The starting design is a nanobody that sits across a helical surface and a neighboring loop of its target, a DNA topoisomerase (ATP-hydrolyzing) from Cytophagales, possibly a single domain of it.

Target sequence: MDFEKLDVELSKIVQLRIKLSEITYADPNYDDIEEELHDLEDDLNEEFGDELEGKLEDIYATLVSDNDVLLPSAYLANKYVPMLPDARGVITYDVQGREGVPIESEQFDGQDVRIVLVPNPTRFVMVINGKSLKDLWRSR

Starting design: EVQLVESGGGLVQAGESLRLSCAASGSLKYMFLMGWYRQPPGKQREGVAAIYNDRNAAYAESVKGRFAISKANAKNTVYLQMNSLRPEDTAVYYCKVLEGVVDYWGQGTQVTVSS

The predicted pose of the binder on its target:
Amino acid sequence: MDFEKLDVELSKIVQLRIKLSEITYADPNYDDIEEELHDLEDDLNEEFGDELEGKLEDIYATLVSDNDVLLPSAYLANKYVPMLPDARGVITYDVQGREGVPIESEQFDGQDVRIVLVPNPTRFVMVINGKSLKDLWRSR
Amino acid sequence: EVQLVESGGGLVQAGESLRLSCAASGSLKYMFLMGWYRQPPGKQREGVAAIYNDRNAAYAESVKGRFAISKANAKNTVYLQMNSLRPEDTAVYYCKVLEGVVDYWGQGTQVTVSS
């Protein structure tokens, strides 16, 4: 699959999510940005959904979780923290707090475990008790 | 299209301060990031500080605690306050704006810090 295209599309989704979190319905561009964001999330699910859901199935099997795999866009965070762009202009993101899709696994009984989708590179990250712990899968 | 006007560079002694400014104009609907890169003599360009959408700022480790980035929303102008300047801060400083998927760069302003 075209992981470079995936990184670009996911990065744009995250940029728009950040933008919407910082403006209100009074912003004249709000509706246009929201509509574009929803279209991009739909495109993510349609174009990359089968492969990303396959990766999530492997992750859930490894974690011994009975939860159902959701569409990739369900794993997007509400709050991404952009880091300083690197020399090539690439922006990476941190995710803080209890973000992502919760999972249940006996390995982590009593803990808040979630999976979040993060760009650059596109990856699924395990978040335990609100702290990003490790990458479960990476596109590169 | 985005146009950038940079100012504030100059020659200062170590320990002194400078404030750089960069005013953006044009089509700014999808502006996501304004920031500063620098190119020291004989070295590759490196990121210094960025502010995205007015709220969150990020800094290179070498300038944390000494430099502060801020934005005046009404003017679409970003500032870089550079305190406790060191000779290794000597560089051409470039303003950058990311609008949509397109990077726009200023012409650069020289900052020289003498011992």

All structures and changes in binding described here are computed, and none has been checked by measurement. Residues are numbered sequentially along each chain, not by an antibody scheme.

On the helical side, the binder's CDR1 sets Lys29 against target Asn29 and Asp32, Tyr30 against target Ile33, and Phe32 among target Gln15, Ile18 and Ile91. From CDR2, Asn53 and Arg55 meet target Glu22. Along the loop, binder Tyr52, Ala58 and Leu33 rest on target Pro82, Leu84 and Pro85, respectively, while framework Tyr37 hydrogen bonds to the backbone of target Asp86. Each variant is made from and compared with the reference, the best design so far.

How does the variant with lysine 29 to glutamine and lysine 96 to asparagine stack up against the reference?

Prediction: Far behind it. Glutamine cannot reproduce the salt bridge from binder Lys29 to target Asp32, and asparagine shortens a CDR3 side chain that only grazes target Pro85 and Gly89. The variant has no reliable bound structure, and the two effects cannot be separated.

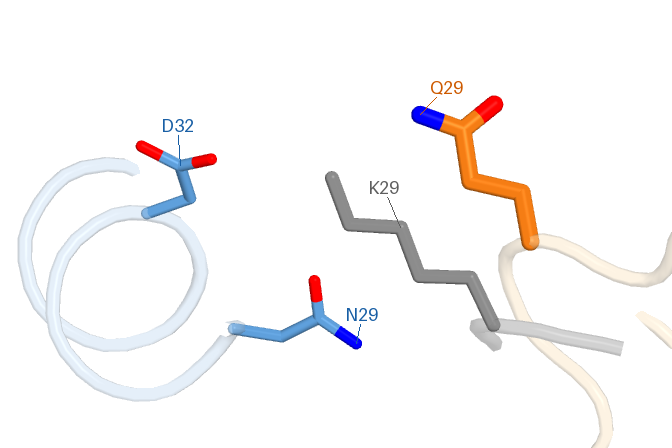
Lysine 29 to glutamine is laid onto the reference pose near target Asn29 and Asp32, with the old side chain gray, the new one orange and target residues blue. Only one of the repeated predictions is pictured each time, with dashes for its possible hydrogen bonds; the text goes by what most predictions agree on, which may be fewer bonds.

Is phenylalanine 32 to leucine with tyrosine 52 to phenylalanine an improvement?

Prediction: No, a large step backward. Both substitutions are conservative, but the binder gives up an aromatic ring against target Gln15, Ile18 and Ile91, and a hydroxyl on the ring beside target Pro82. Where the new side chains settle is uncertain.

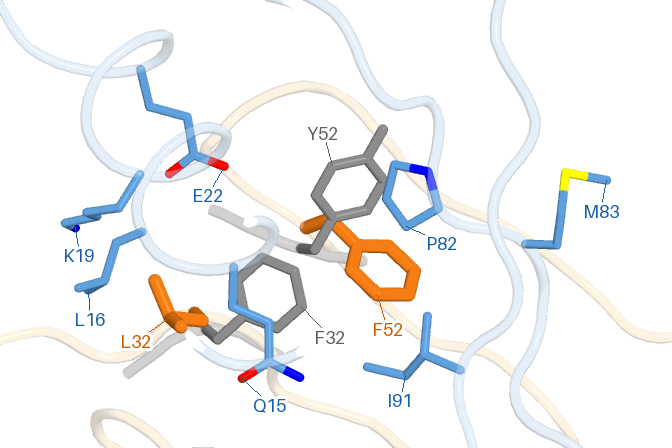
Phenylalanine 32 to leucine and tyrosine 52 to phenylalanine appear with target Gln15, Pro82, Met83 and Ile91.

Does the variant pairing phenylalanine 32 to tyrosine with tyrosine 52 to phenylalanine hold on more tightly?

Prediction: Seemingly not; its grip loosens greatly. Both rings survive, yet no convincing complex emerges. A new hydroxyl may be unwelcome beside target Ile18 and Ile91, or the hydroxyl of binder Tyr52, also absent from the previous variant, may matter.

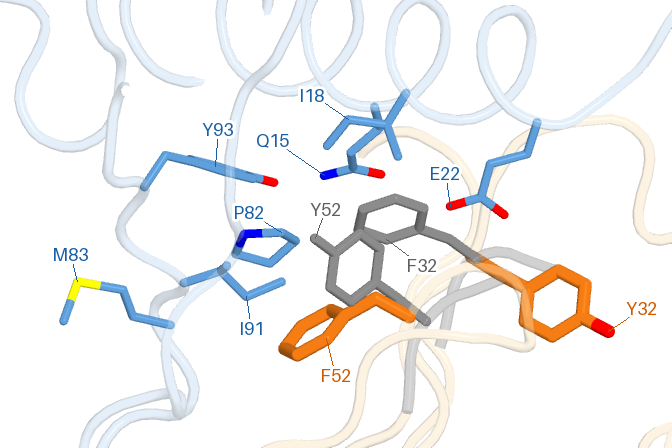
Phenylalanine 32 to tyrosine and tyrosine 52 to phenylalanine appear with target Ile18, Pro82, Met83 and Ile91.

Briefly: what do lysine 29 to threonine and arginine 55 to serine do to binding?

Prediction: They impair it severely. The binder loses positive charges beside target Asp32 and Glu22, which plausibly weakens attraction to these acidic residues. The variant cannot be placed well enough to check this.

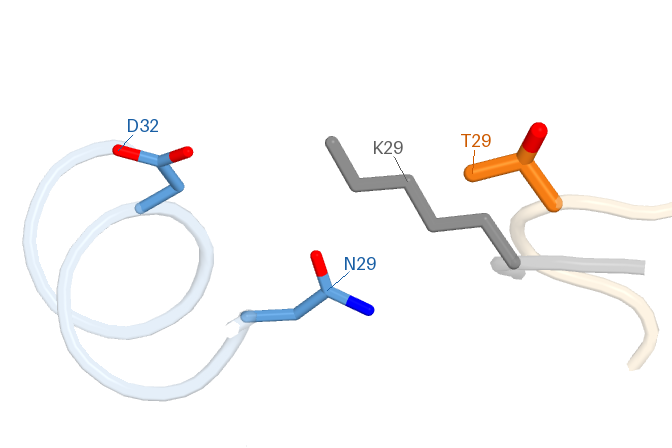
Lysine 29 to threonine is shown beside target Asn29 and Asp32.

If the reference acquires phenylalanine 32 to threonine and alanine 58 to phenylalanine, which way does binding move?

Prediction: Sharply downward, most likely. Threonine offers much less surface to target Ile18 and Ile91, while phenylalanine may crowd target Leu84, where a methyl group fits. With no trustworthy pose, either explanation remains possible.

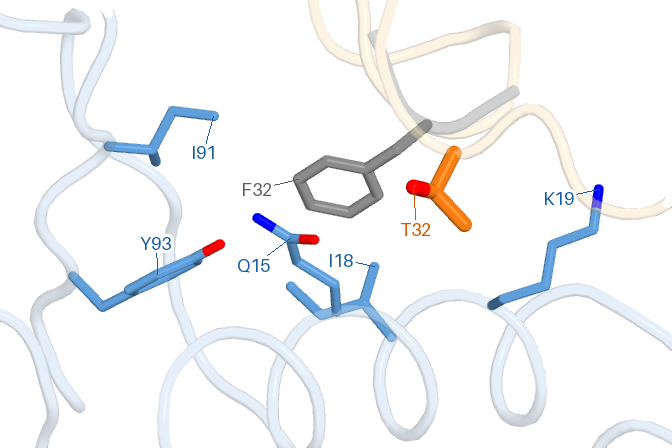
Phenylalanine 32 to threonine is shown among target Gln15, Ile18 and Ile91.

Do asparagine 53 to isoleucine and alanine 58 to tyrosine make this binder stickier?

Prediction: No, less sticky. Isoleucine cannot keep the hydrogen bond from binder Asn53 to target Glu22, and tyrosine brings a bulky ring to the position facing target Leu84. The new contacts are unresolved, and neither substitution can be blamed alone.

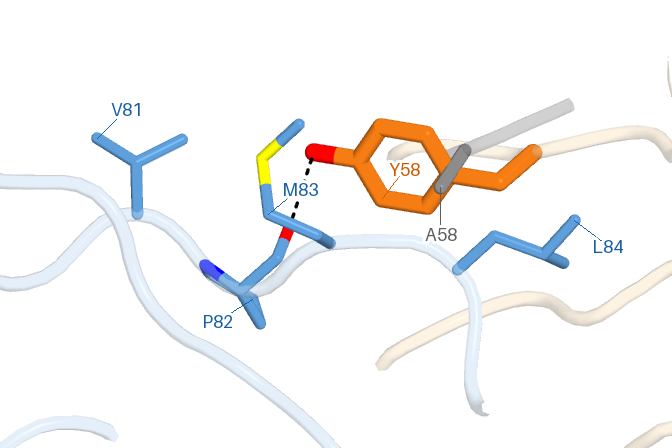
Alanine 58 to tyrosine appears alongside target Val81 through Leu84.

How does tyrosine 52 to arginine with asparagine 53 to valine compare with the reference?

Prediction: Far behind it. In CDR2, a flexible, charged chain replaces the ring on target Pro82, and valine removes the polar partner of target Glu22. Aromatic faces often suit proline rings, so that loss may count, though no dependable pose shows it.

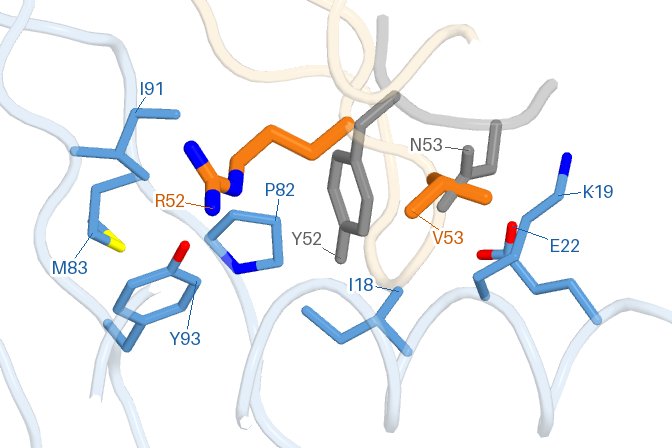
Tyrosine 52 to arginine and asparagine 53 to valine are laid onto the reference pose near target Glu22, Pro82 and Met83.

Is the alanine 50 to lysine variant an improvement?

Prediction: No, a major step backward. Binder Ala50, in CDR2, only brushes target Leu84 and Pro85. The variant finds no clear seat on the target, which suggests that a long, charged side chain fits poorly beside these nonpolar residues.

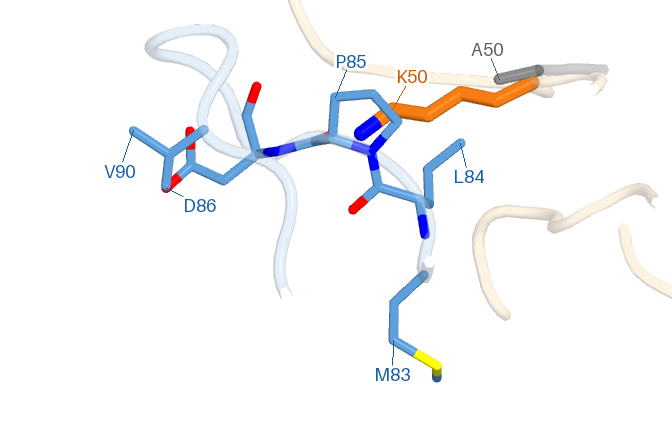
Alanine 50 to lysine is laid onto the reference pose beside target Leu84, Pro85 and Asp86.

Does the variant with tyrosine 52 to glutamate and asparagine 56 to isoleucine hold on more tightly?

Prediction: Seemingly not; its grip is far looser. Glutamate exchanges the aromatic contact with target Pro82 for a negative charge. Isoleucine removes a CDR2 amide that lightly touches target Glu22 and Pro82. Either could hurt, and the resulting arrangement is unclear.

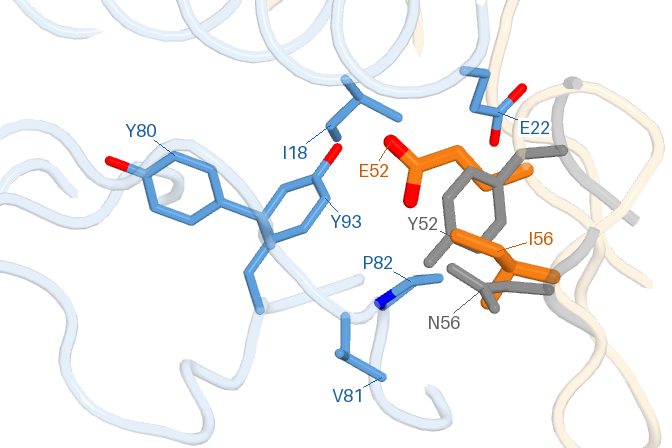
Tyrosine 52 to glutamate and asparagine 56 to isoleucine appear with target Glu22, Val81 and Pro82.

Briefly: how do phenylalanine 32 to asparagine and alanine 50 to valine affect binding?

Prediction: They impair it greatly. A small polar amide is probably a poor replacement for the ring against target Ile18 and Ile91, and valine adds branching near target Leu84 and Pro85. No credible complex is available to distinguish the causes.

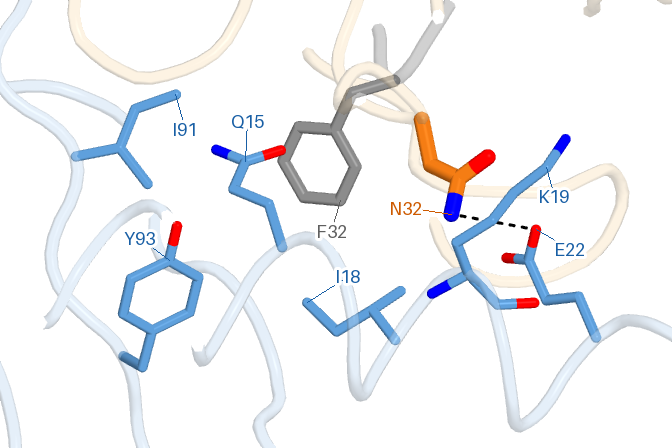
Phenylalanine 32 to asparagine is shown among target Gln15, Ile18 and Ile91.

If the reference acquires arginine 55 to lysine and valine 101 to methionine, which way does binding move?

Prediction: Upward, most likely. In CDR3, Val101 has no lasting target contact, whereas the longer Met101 lies against target Lys12, whose hydrocarbon stem can suit a flexible nonpolar partner. Binder Lys55 gives up arginine's contact with target Glu22, and the backbone of binder Met31 gains a hydrogen bond to target Lys19. Methionine's reach is a plausible reason, but its effect is not isolated. Both substitutions enter the reference.

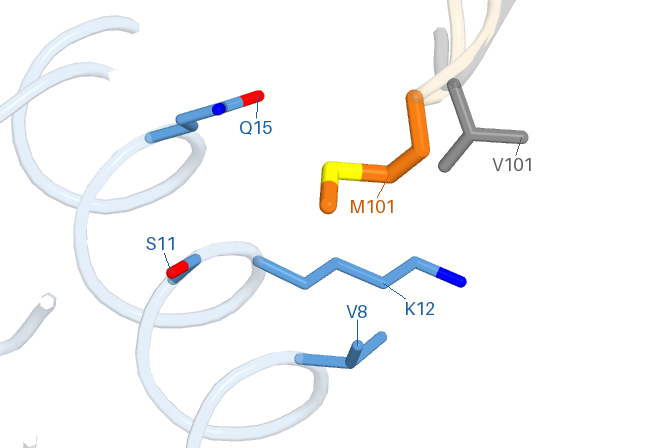
Valine 101 to methionine appears with target Val8, Ser11, Lys12 and Gln15.

Do tyrosine 30 to histidine and methionine 101 to glycine make the binder stickier?

Prediction: No, far less sticky. In the reference, binder Tyr30 lies against target Leu16, Ile33 and Glu36, hydrogen bonding to the last. The smaller histidine may not span that patch, and glycine erases the side chain on target Lys12. The variant's placement is uncertain.

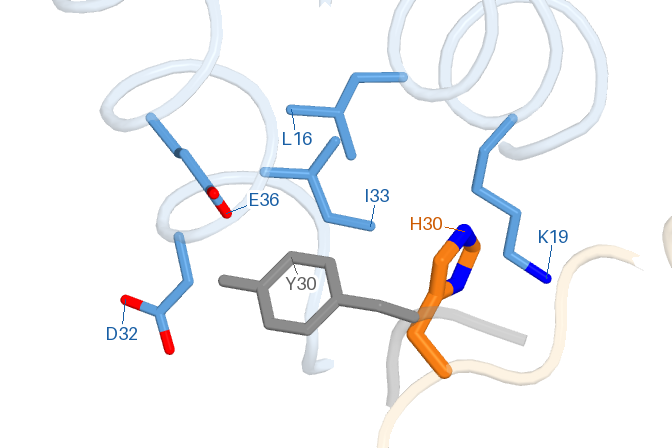
Tyrosine 30 to histidine is shown near target Leu16, Ile33 and Glu36.

How does asparagine 53 to isoleucine with valine 102 to isoleucine stack up against the reference?

Prediction: Far ahead of it. Binder Ile53 trades the hydrogen bond to target Glu22 for packing against both Lys19 and Glu22, presumably along their carbon stems. CDR3 position 102 makes no steady target contact before or after. CDR1 also changes partners: Tyr30 leaves target Leu16, gains target Lys19 and Ile23, and hydrogen bonds to target Asp27, while binder Lys29 loses its salt bridge and its packing against target Asn29.

Both substitutions are carried forward. Ile53 looks the likelier contributor, though it is never tested alone. Its earlier setback alongside tyrosine 58 may reflect that partner or the different background.

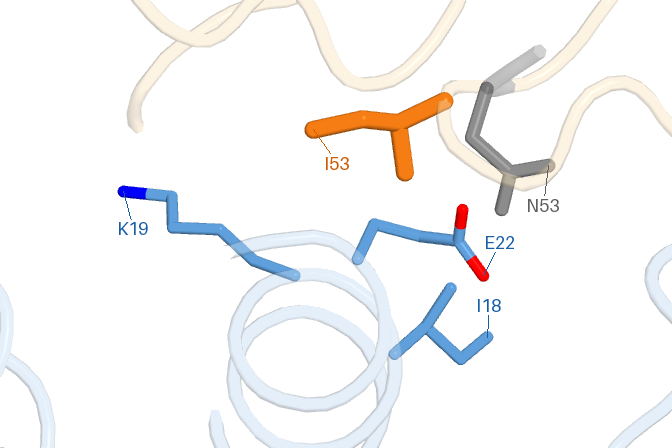
Asparagine 53 to isoleucine appears with target Ile18, Lys19 and Glu22.

Is the lysine 96 to arginine variant an improvement?

Prediction: Yes, an improvement. Binder Lys96 scarcely reaches target Gly89, whereas Arg96 rests against it and hydrogen bonds to its backbone. The charge is unchanged, so the gain probably comes from arginine's longer reach and broader array of hydrogen bond donors. This variant becomes the reference.

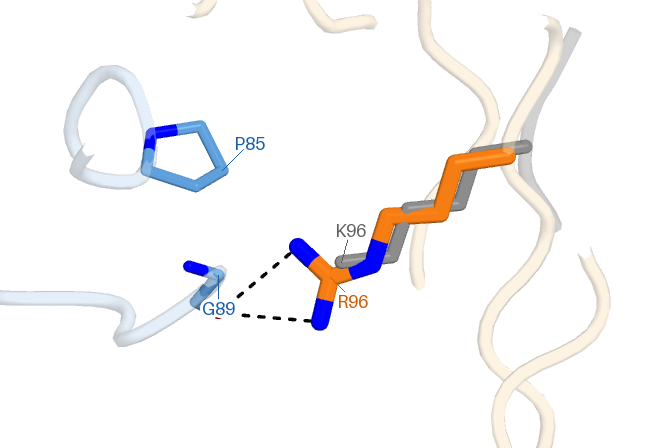
Lysine 96 to arginine is shown beside target Pro85 and Gly89.

Does the alanine 58 to tryptophan variant hold on more tightly?

Prediction: Seemingly not; its grip loosens sharply. Binder Ala58 nestles against target Met83 and Leu84, while tryptophan meets Leu84 and Pro85 instead. Binder Tyr37 loses its hold on target Asp86 and Ala87, and binder Ala50 loses target Pro85. The large ring appears to wedge the loop away, consistent with the earlier aromatic substitutions here.

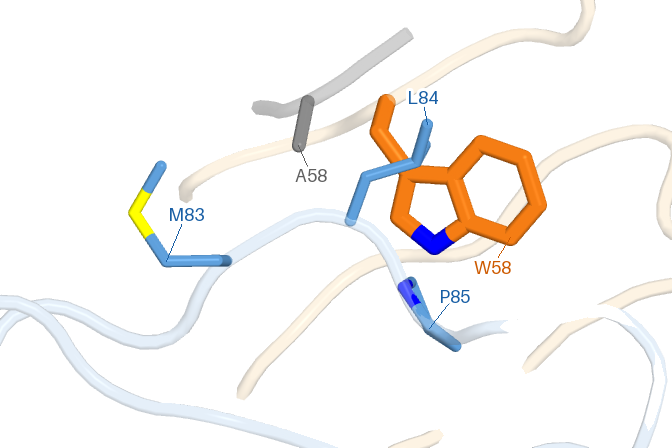
Alanine 58 to tryptophan appears with target Met83, Leu84 and Pro85.

Briefly: what do isoleucine 53 to glycine and alanine 57 to isoleucine do to binding?

Prediction: They impair it. Glycine loses the packing against target Lys19 and only skims Glu22, while CDR2 position 57 has no stable target contact either way. Binder Tyr30 also lets go of target Ile23 and Asp27. New contacts, including a hydrogen bond from the backbone of binder Asp54 to target Glu22, apparently do not compensate.

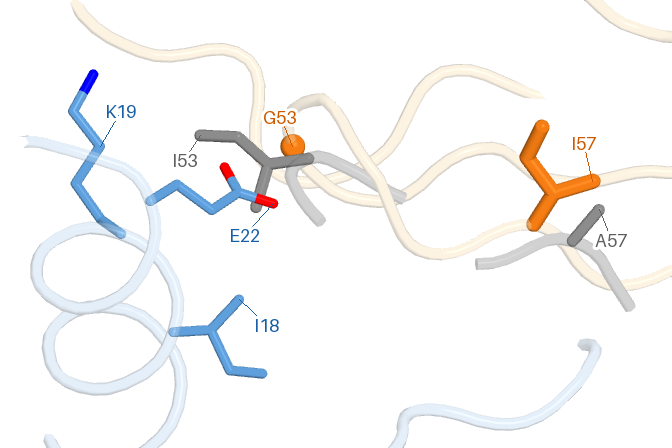
Isoleucine 53 to glycine and alanine 57 to isoleucine are shown with target Ile18, Lys19 and Glu22.

If the reference acquires tyrosine 52 to aspartate, which way does binding move?

Prediction: Steeply downward, most likely. In the reference, binder Tyr52 lies against target Pro82, Met83 and Ile91 and hydrogen bonds to the Met83 backbone. Short, charged aspartate probably fills neither role, and no reliable pose results. This single substitution shows that the position matters in its own right.

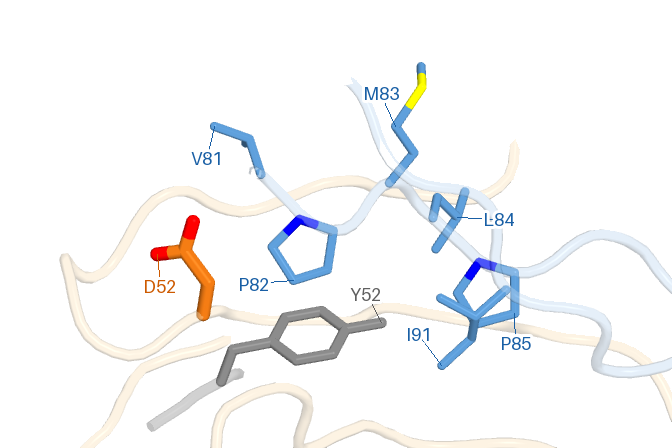
Tyrosine 52 to aspartate appears among target Pro82, Met83 and Ile91.

Do lysine 29 to threonine and alanine 58 to aspartate make the binder stickier?

Prediction: No, much less sticky. Threonine drops an already faint contact with target Asn29, and binder Tyr30 loses target Ile23. Binder Asp58 keeps target Leu84 and hydrogen bonds to its backbone, but no longer rests on Met83. Placing a charge against this nonpolar stretch may cost more than the bond returns.

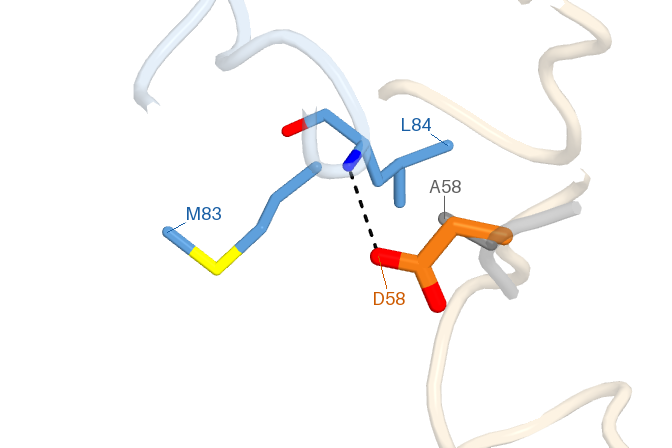
Alanine 58 to aspartate is shown beside target Met83 and Leu84.

The best design overall carries asparagine 53 to isoleucine, arginine 55 to lysine, lysine 96 to arginine, valine 101 to methionine and valine 102 to isoleucine. It is predicted to bind far better than the starting design, with a confidently modelled interface.

Final design: EVQLVESGGGLVQAGESLRLSCAASGSLKYMFLMGWYRQPPGKQREGVAAIYIDKNAAYAESVKGRFAISKANAKNTVYLQMNSLRPEDTAVYYCRVLEGMIDYWGQGTQVTVSS

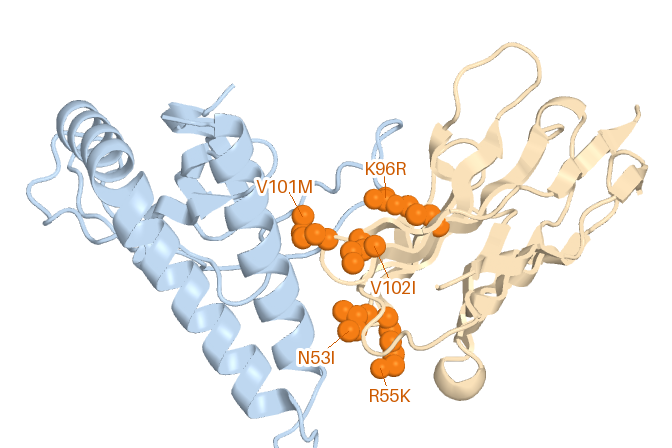
The whole final complex shows the target in pale blue, the binder in pale orange and side chains that differ from the start as orange spheres.

On the target's helical side, the predictions favor aromatic and nonpolar binder side chains, even against charged residues. Binder Phe32 covers target Gln15, Ile18 and Ile91, and binder Tyr30 spans target Lys19, Ile23 and Ile33 while hydrogen bonding to Asp27 and Asn29. Binder Ile53 meets target Lys19 and Glu22, and binder Met101 reaches target Lys12. The evidence for these choices comes from paired substitutions.

Along the target's loop, the predictions favor a close fit and hydrogen bonds to the backbone: binder Tyr52 to target Met83, Arg96 to target Gly89, Tyr37 to target Asp86, and Asn56 to target Pro82. Small alanines at binder positions 50 and 58 seem to let that loop lie close, with binder Leu33 against target Pro85. The changes to avoid, by these predictions, are adding bulk or charge at those alanines and replacing the binder's aromatic residues at 30, 32 and 52, especially with a charge at 52.